# Designing a minibinder for an Apea-like HEPN domain

The surface this binder covers combines an exposed strand edge, the side of a neighboring helix and a stretch of loop near the target's N-terminus. The target is an Apea-like HEPN domain-containing protein from Pseudomonadota, and the binder has 64 residues. Every structure and every change in binding described here comes from computation, not experiment.

Target sequence: MSRKRPPEERILVLARDQRRKYGARLTFQVQRPEYIGGLENVTLLIDDGALATIEPGRVLSWEGGQRYHIEVVGFPTASDAEEAGMRTAQSLLLTAVSLNFGLRLNYHSHEPPTVFDRTVSTGVSAWGEGFAFWPQEVVLKELTQTLAVPLRDRRLLLSMELFVAAGLESNDRAKFVMAVSALEPLAAQQELGPDVAAVIDDLARRLAGESAISDDLRNSLRGRLLQLKRESIRQALKRLSAVWLPGDQDAWRDLDRAYALRSELLHEGRPNDLDILLSEETRKVSNLLRRIYQQAFEYKLHSPIAT

Starting binder: DELIRVELYKKKGDGWVKLSTYFAMSSKLDILINMIVDAAYEHGYEDIRIVADPENKTVRIYAS

Modelled complex:
């Protein structure tokens, strides 16, 4: 006699496979519920024997954002699951860059995704529907494609994290400042080289022997002298543009202008030029950043980059 | 290669109720279908019917 089907509401794919029992759990936030719709009770095959399950969480009532939970499962060790969780978090960043939507995601080596043993844990299920800016199929396809991109450069990853977080800001000044700040990890100020350093060190030694100068002034002058060993931020931005925006003759000027405008906002509370539209300046720097990511990852972004 | 939706249904009375929705790129669709079918058998389902709907890029799996 066949037995009656049990009352289970879900068939848990891989639930009984002891060889692949580990998973990782992530939470991320999208600015508004209408930005991504239909990501409820869906599961994506992300690798041979590995699945990602995505479901909506509670809407953050005071911010209006939509929280999502994603679990990746089908891994033989906790270490494999942790790596896959981190990989998924990184791919979500590029997905948000590619589809041009705001994303909050806070996973890194010090606070990685939670790893669990699926044989002793239960997942969370939720239902929700809404009108979507992005259909779920577009988001899921993009995530599948970005999972294949080698995302190993920590400076680019931090840059993308800041960039997509800017999309969550509603204040034009905050959005602009954060978008420009996404350049900081990429604009590392390099040493000018051993020949320059040697000259500067010789000058610092001569300055240290100068008895006619007060200790306070000597220390101040020495500090300024040692700074000449490193390139300026303007030089770093010029190098950044040459590396990641080749063939764009105006790119470094646009980056330099964006940086100058950020400084005006932080120090004076407003632009010197009152005719400036910060939303337009944010669009310009965001387009430059998206071109940098497209070039650096050799990955064509889904949403077009306006010029 | 394109994203294919796979829907899993269980029999309820004289009809069907959708249990879950899965996605895979078409190049890996057979892997996903086999994983779902294996899980359905492990949960005690005895009959599996697979129906393709290429117009909607969808495969429907009926377990009873």
């Amino acid at each position: 006699m066949s037995r009656k089907r049990p009352p289970e509401e879900r068939i848990l794919v891989l639930a009984r496979d002891q060889r692949r029992k580990y998973g990782a759990r992530l939470t991320f936030q999208v600015q508004r519920p209408e930005y991504i719709g239909g990501l409820e009770n869906v599961t994506l095959l992300i690798d041979d024997g590995a699945l990602a399950t995505i479901e909506p969480g509670r809407v953050l009532s005071w911010e209006g954002g939509q929280r999502y939970h994603i679990e990746v499962v089908g891994f033989p060790t906790a270490s494999d699951a942790e790596e896959a969780g981190m990989r998924t978090a990184q791919s979500l960043l590029l997905t948000a860059v590619s589809l041009n939507f705001g994303l909050r995601l806070n996973y890194h080596s010090h606070e990685p995704p939670t790893v669990f043993d699926r044989t002793v844990s239960t997942g969370v299920s939720a239902w929700g529907e809404g009108f979507a800016f992005w259909p779920q199929e577009v988001v899921l396809k993009e995530l599948t494609q970005t999972l294949a991109v080698p995302l190993r450069d920590r400076r680019l990853l931090l840059s993308m994290e800041l960039f997509v977080a800017a999309g969550l800001e509603s204040n034009d000044r905050a959005k602009f400042v954060m978008a420009v700040s996404a350049l900081e990890p990429l604009a590392a100020q390099q040493e000018l080289g051993p020949d320059v350093a040697a000259v500067i060190d010789d000058l610092a030694r001569r300055l240290a022997g100068e008895s006619a100068i007060s200790d306070d002034l000597r220390n101040s002058l020495r500090g300024r002298l040692l700074q000449l060993k490193r390139e300026s931020i303007r030089q770093a931005l010029k190098r950044l543009s040459a590396v990641w925006l080749p063939g764009d003759q105006d790119a470094w000027r646009d980056l330099d202008r964006a940086y100058a405008l950020r400084s005006e906002l932080l120090h004076e509370g407003r632009p010197n030029d009152l005719d400036i539209l910060l939303s337009e300046e944010t669009r310009k720097v965001s387009n430059l950043l998206r071109r940098i990511y497209q070039q650096a990852f050799e990955y064509k972004l889904h949403s077009p980059i306006a010029t | 290669d394109e994203l294919i939706r796979v829907e899993l249904y269980k029999k309820k009375g004289d009809g069907w109720v959708k249990l879950s929705t899965y996605f895979a790129m078409s190049s890996k669709l057979d892997i996903l279908i086999n994983m779902i079918v294996d899980a359905a058998y492990e949960h005690g389902y005895e009959d599996i019917r697979i129906v393709a709907d290429p117009e909607n890029k969808t495969v429907r799996i009926y377990a009873s």

At the start, the binder's second strand pairs with target T43 and L45 through backbone hydrogen bonds. Binder F23 rests on target V42, L44, Q136 and L140, while L3 and R5 on the binder's first strand meet the target helix. Each step makes several substitutions in the current lead and is compared with it.

## The binder helix and second strand

Step 1: What do S20M+L32A+A39S do to the starting design?

Result: The variant is expected to be a much weaker binder. It has no reliable docked structure, so only the old contacts offer clues. Binder L32 lies against target L45, and alanine may leave a gap there. Binder A39 only grazes target L12 and V13, and S20 has no lasting contact.

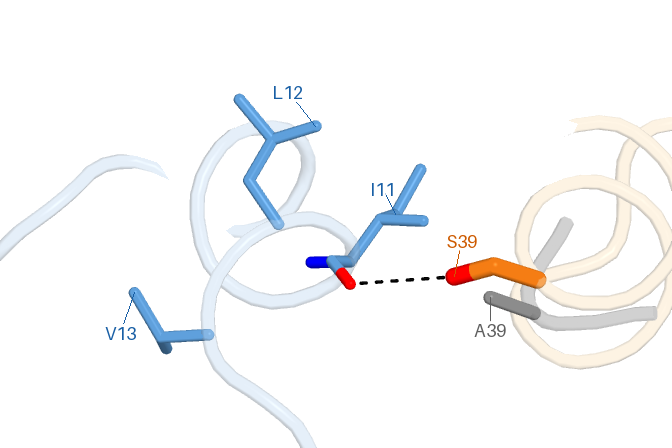
Binder A39S beside target I11, L12 and V13, with the old side chain gray, the new one orange and target residues blue. Throughout, dashed lines are the polar contacts of just the one model drawn; the discussion ignores those that don't recur across predictions.

Step 2: How does D1S+L19I+T21N+H43D fare?

Result: A stronger binder is expected, and it becomes the current lead. Binder H43 rests on target L12, whereas D43 meets target R5 and I11 and forms a salt bridge with R16. An acid plausibly suits this arginine-rich loop. Binder I19 sits against target I11 and hydrogen-bonds to R10 through the backbone, and binder K10 gains a bond to the backbone of target E8. Binder positions 1 and 21 keep their contacts. No substitution can be credited alone.

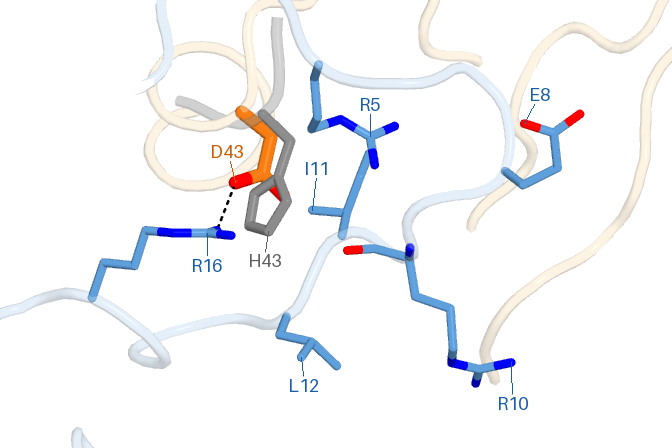
Binder H43D among target R5, E8, R10, I11, L12 and R16.

## Around the strand pairing

Step 3: What follows from L3N+Y22F+I36V?

Result: This is expected to be a much weaker binder. Its placement is uncertain. In the lead, binder L3 covers target L140 and lies along E137 and K141, a spot that may suit polar asparagine poorly. Binder Y22, on target V13 and T43, loses its hydroxyl, and I36, only brushing target V13, shrinks.

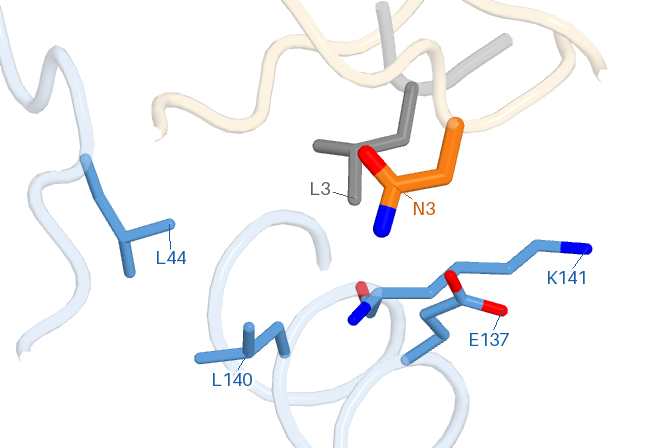
Binder L3N near target L44, E137, L140 and K141.

Step 4: What about I19V+A39R+E42Q?

Result: Expect a weaker binder, docked in a shifted position. Binder V19 loses the hold on target R10 and I11, and R39 loses alanine's contact with target V13. Binder Q42 now touches target L14, but binder L8 and K10 let go of the loop. A long, positive side chain at 39 may fit badly so near target R16.

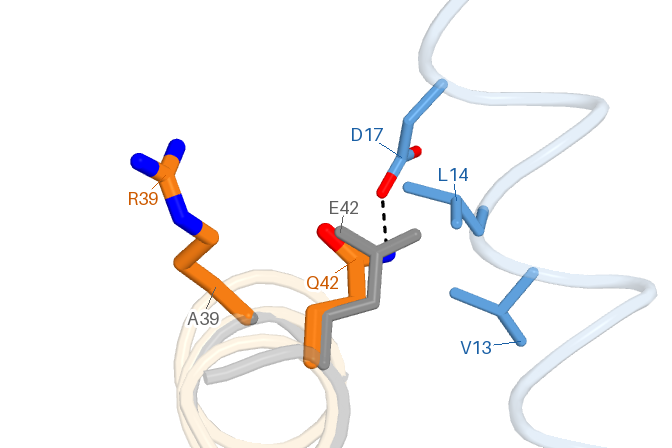
Binder E42Q and A39R near target V13, L14 and D17, with the old binder laid onto the new pose.

Step 5: Where does S20Q+F23Q+K28R leave the design?

Result: It is expected to be a far weaker binder. No dependable complex emerges. Binder F23 fills a hydrophobic patch of target V42, L44 and L140, so polar glutamine there is the likeliest cause. Arginine keeps the charge that binder K28 offers target D48, and binder S20 only skims target R10.

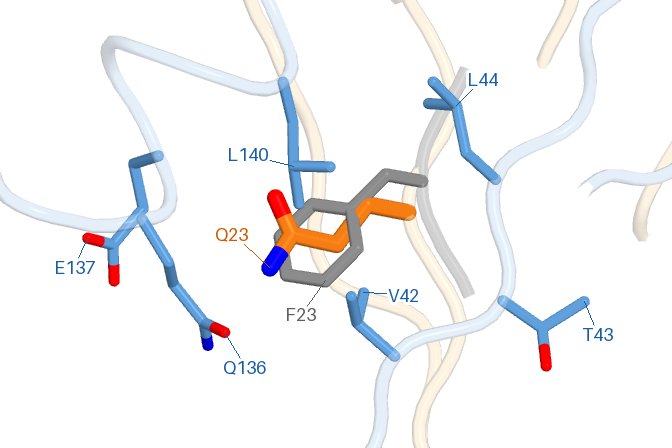
Binder F23Q with target V42, T43, L44, Q136, E137 and L140.

Step 6: How does N21T+A40L+D43N+I50V compare?

Result: The expectation is a weaker binder. Neutral N43 on the binder loses the salt bridge to target R16, which fits the idea that charge matters here. Binder T21 loses the backbone bond to target T43, although threonine makes that bond in the starting design. Binder L40 and V50 have no stable target contact. Binder K28 gains a salt bridge with target D47, while binder M35 leaves target L14.

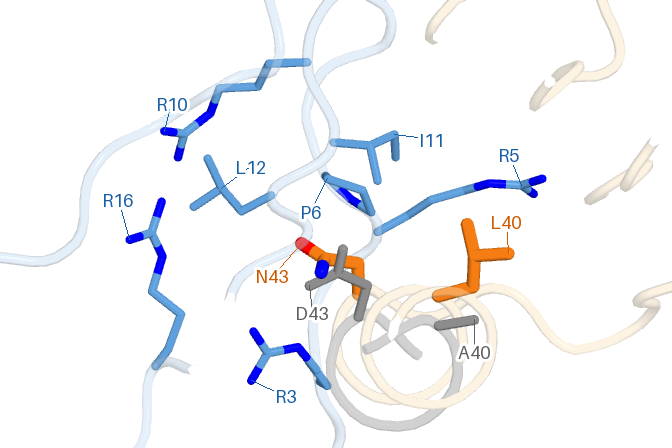
Binder D43N and A40L near target R3, R5, P6, R10, I11, L12 and R16.

Step 7: What happens with Y22V+K28I+I36M+A63V?

Result: A much weaker binder is expected. The model cannot place it with confidence. Valine offers less surface than binder Y22 to target V13 and T43, and isoleucine cannot replace the salt bridge from binder K28 to target D48. Either loss could matter. Binder I36 and A63 have little or no target contact.

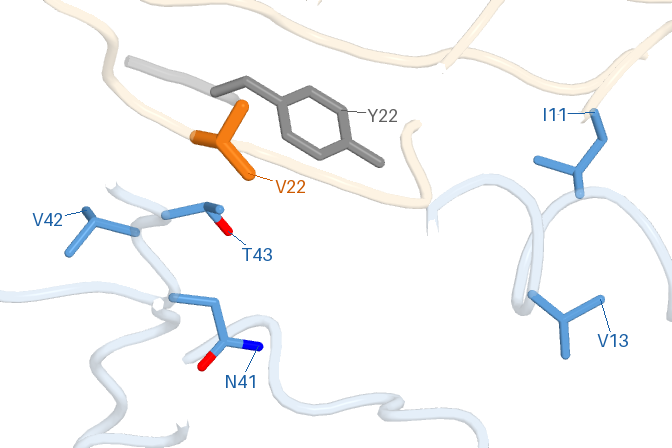
Binder Y22V with target I11, V13, N41, V42 and T43.

Step 8: What is the effect of R5K+N21T+Y22F+I31K?

Result: This variant is expected to be a far weaker binder. Its docking is unresolved. Binder I31 lies on target L45 and D48, and lysine may put a charge against the leucine. At binder position 5, lysine keeps the charge but changes the geometry offered to target E137. The other two substitutions alter the strand that pairs with target T43.

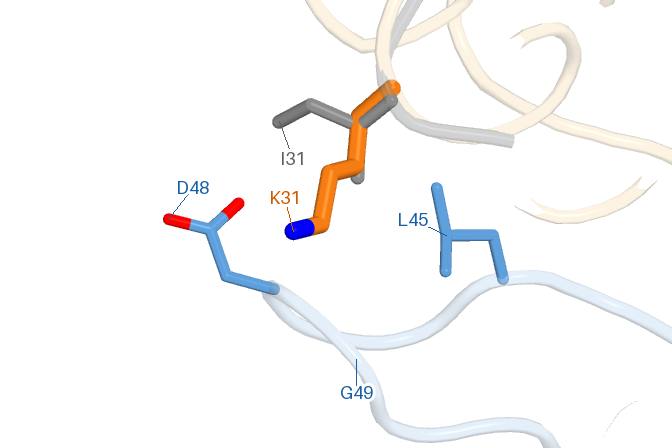
Binder I31K near target L45, D48 and G49.

## The target loop and helix

Step 9: What comes of L8F+I19W+S20G?

Result: The design is expected to be a stronger binder and takes over as the current lead. Binder F8 rests on target L12, where L8 meets I11. Binder W19 lies on target R10 and pairs backbone to backbone with L12, while G20 has no lasting contact. Binder Y22 now hydrogen-bonds to the backbone of target L12, and binder A39 also touches that leucine. A few contacts elsewhere lapse, but the rearranged grip on the loop probably outweighs them.

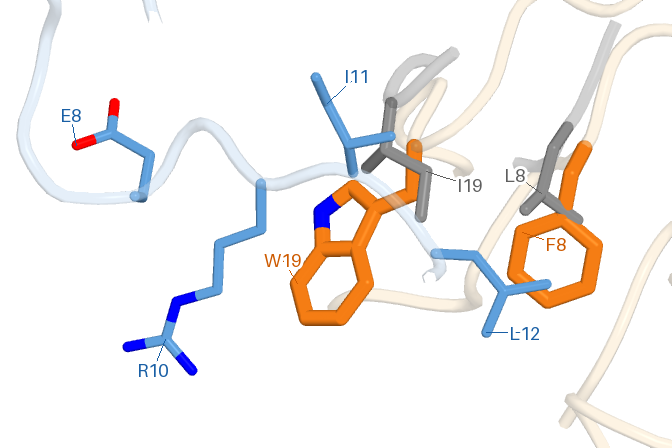
Binder I19W and L8F beside target E8, R10, I11 and L12.

Step 10: How does the lead respond to R5Y+N21G+D43G?

Result: It is expected to become a much weaker binder. There is no trustworthy pose. The substitutions remove the charges behind two salt bridges, binder R5 to target E137 and binder D43 to target R16. Flexible glycine may also loosen the binder strand where it pairs with target T43.

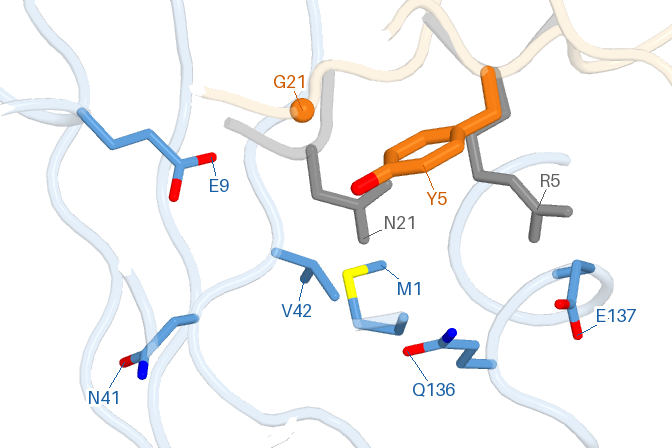
Binder N21G and R5Y with target M1, E9, N41, V42, Q136 and E137.

Step 11: What do W19I+I33L+E46Q bring?

Result: A stronger binder is expected, making this the current lead. Binder I19 keeps the backbone pairing with target L12, so that bond does not need tryptophan, and its side chain meets target E9 instead of R10. Binder K10 gains a salt bridge with target E9, and binder V17 touches the same glutamate. These contacts may explain the gain, though binder L33 and Q46, with no steady target contact, could help indirectly.

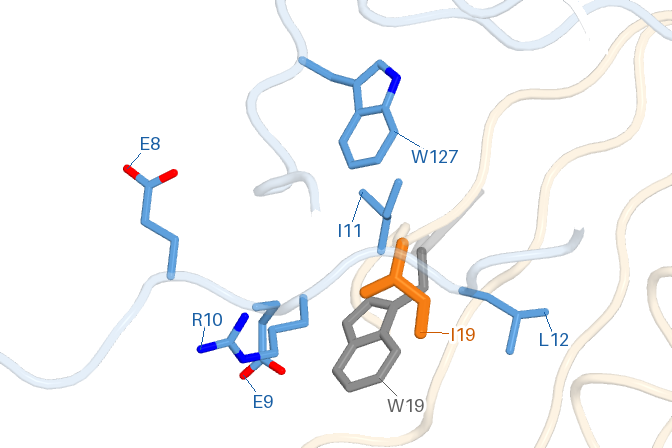
Binder W19I with target E8, E9, R10, I11, L12 and W127.

## The binder sheet and helix face

Step 12: What is the outcome of R5E+F8L+F23L?

Result: Expect a far weaker binder. It finds no convincing position. Glutamate at binder position 5 would face target E137, probably turning attraction into repulsion. Leucine also replaces the binder's rings at 8, on target L12, and at 23, in the hydrophobic patch, and may fill both sites less well.

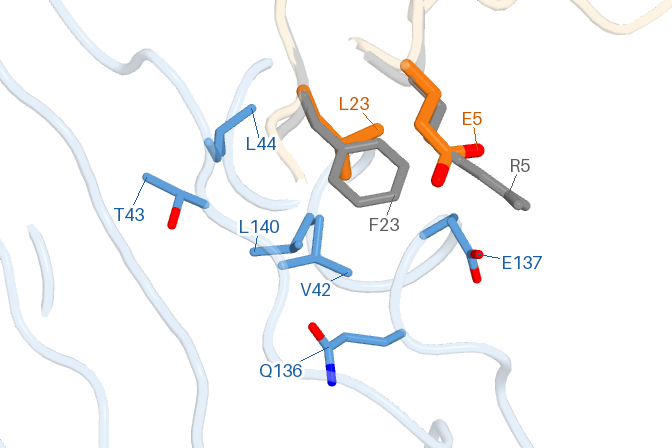
Binder F23L and R5E with target V42, T43, L44, Q136, E137 and L140.

Step 13: How about L3I+Y22F+A39V?

Result: The variant is expected to be a much weaker binder. These modest changes leave its docking uncertain. Phenylalanine lacks the hydroxyl with which binder Y22 can bond to the backbone of target L12. Branching near the backbone may also crowd binder position 3 against target L140, or position 39 against target L12 and R16.

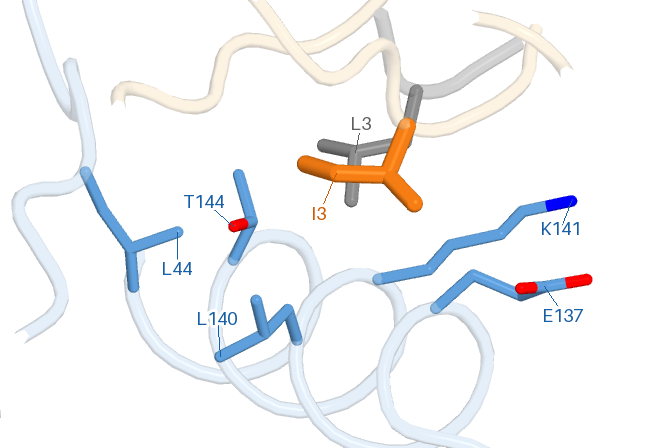
Binder L3I near target L44, E137, L140, K141 and T144.

Step 14: What changes with V17A+K18A+I19V+A39S?

Result: A far weaker binder is expected. Binder A17 loses target E9, V19 loses the pairing with target L12, and A18 still touches target W127. Binder K10 and K12 lose their salt bridges to target E9, and binder Y22 its bond to target L12. New contacts, including a bond from binder S39 to the backbone of target V13, apparently cannot compensate.

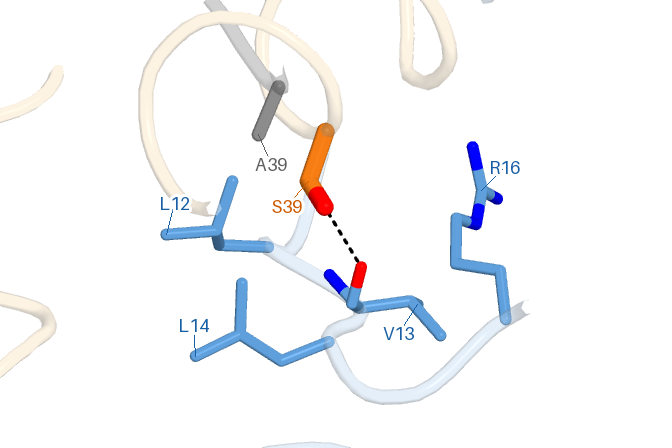
Binder A39S with target L12, V13, L14 and R16.

Step 15: What does L3W+A39E+E42P do?

Result: This is expected to be a much weaker binder. No reliable pose is found. Tryptophan may be too bulky for the site of binder L3 on the target helix, and glutamate for the site of A39 on target L12 and R16. Proline removes the salt bridge from binder E42 to target R16 and probably distorts the binder helix.

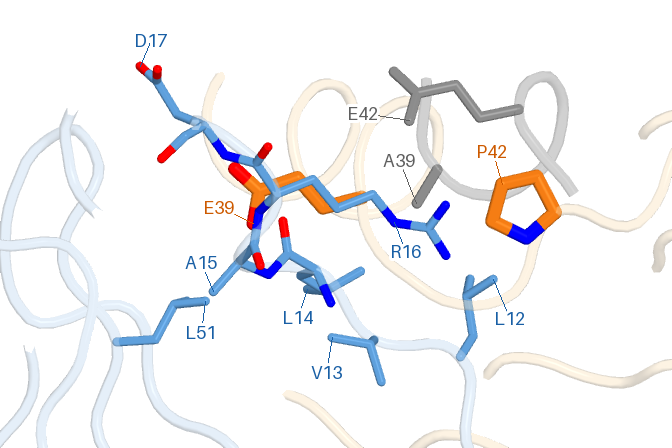
Binder A39E and E42P near target L12, V13, L14, R16, D17 and L51, with the variant laid onto the earlier design's pose.

## The whole interface

The best design comes from step 11 and carries D1S+L8F+L19I+S20G+T21N+I33L+H43D+E46Q relative to the start. Its modelled interface is confident, and it is expected to be a much stronger binder than the starting design.

Final binder: SELIRVEFYKKKGDGWVKIGNYFAMSSKLDILLNMIVDAAYEDGYQDIRIVADPENKTVRIYAS

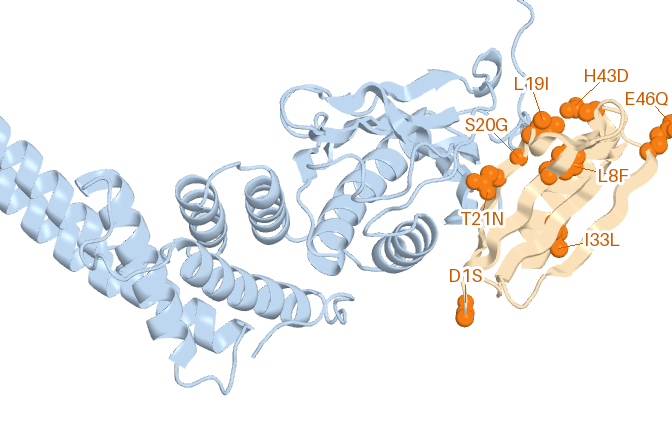
The final complex, with the target pale blue, the binder pale orange and side chains that differ from the start as orange spheres.

Because substitutions come in groups, preferences at single positions are inferences. The predictions favor a binder strand that pairs with target T43, L45 and L12. Along it, they favor phenylalanine at 23 for the hydrophobic patch, tyrosine at 22 for the loop backbone, and isoleucine or tryptophan at 19. Nonpolar side chains suit the surrounding binder positions: leucine at 3, phenylalanine at 8, isoleucine at 31 and a small alanine at 39.

At the rim, the predictions favor complementary charges: binder R5 for target E137, binder K10 and K12 for target E9, binder K28 for target D48, and binder E42 and D43 for target R16. They argue against removing or reversing these charges, putting polar groups at binder positions 3, 23 or 31, shrinking 19 to valine, or enlarging 39.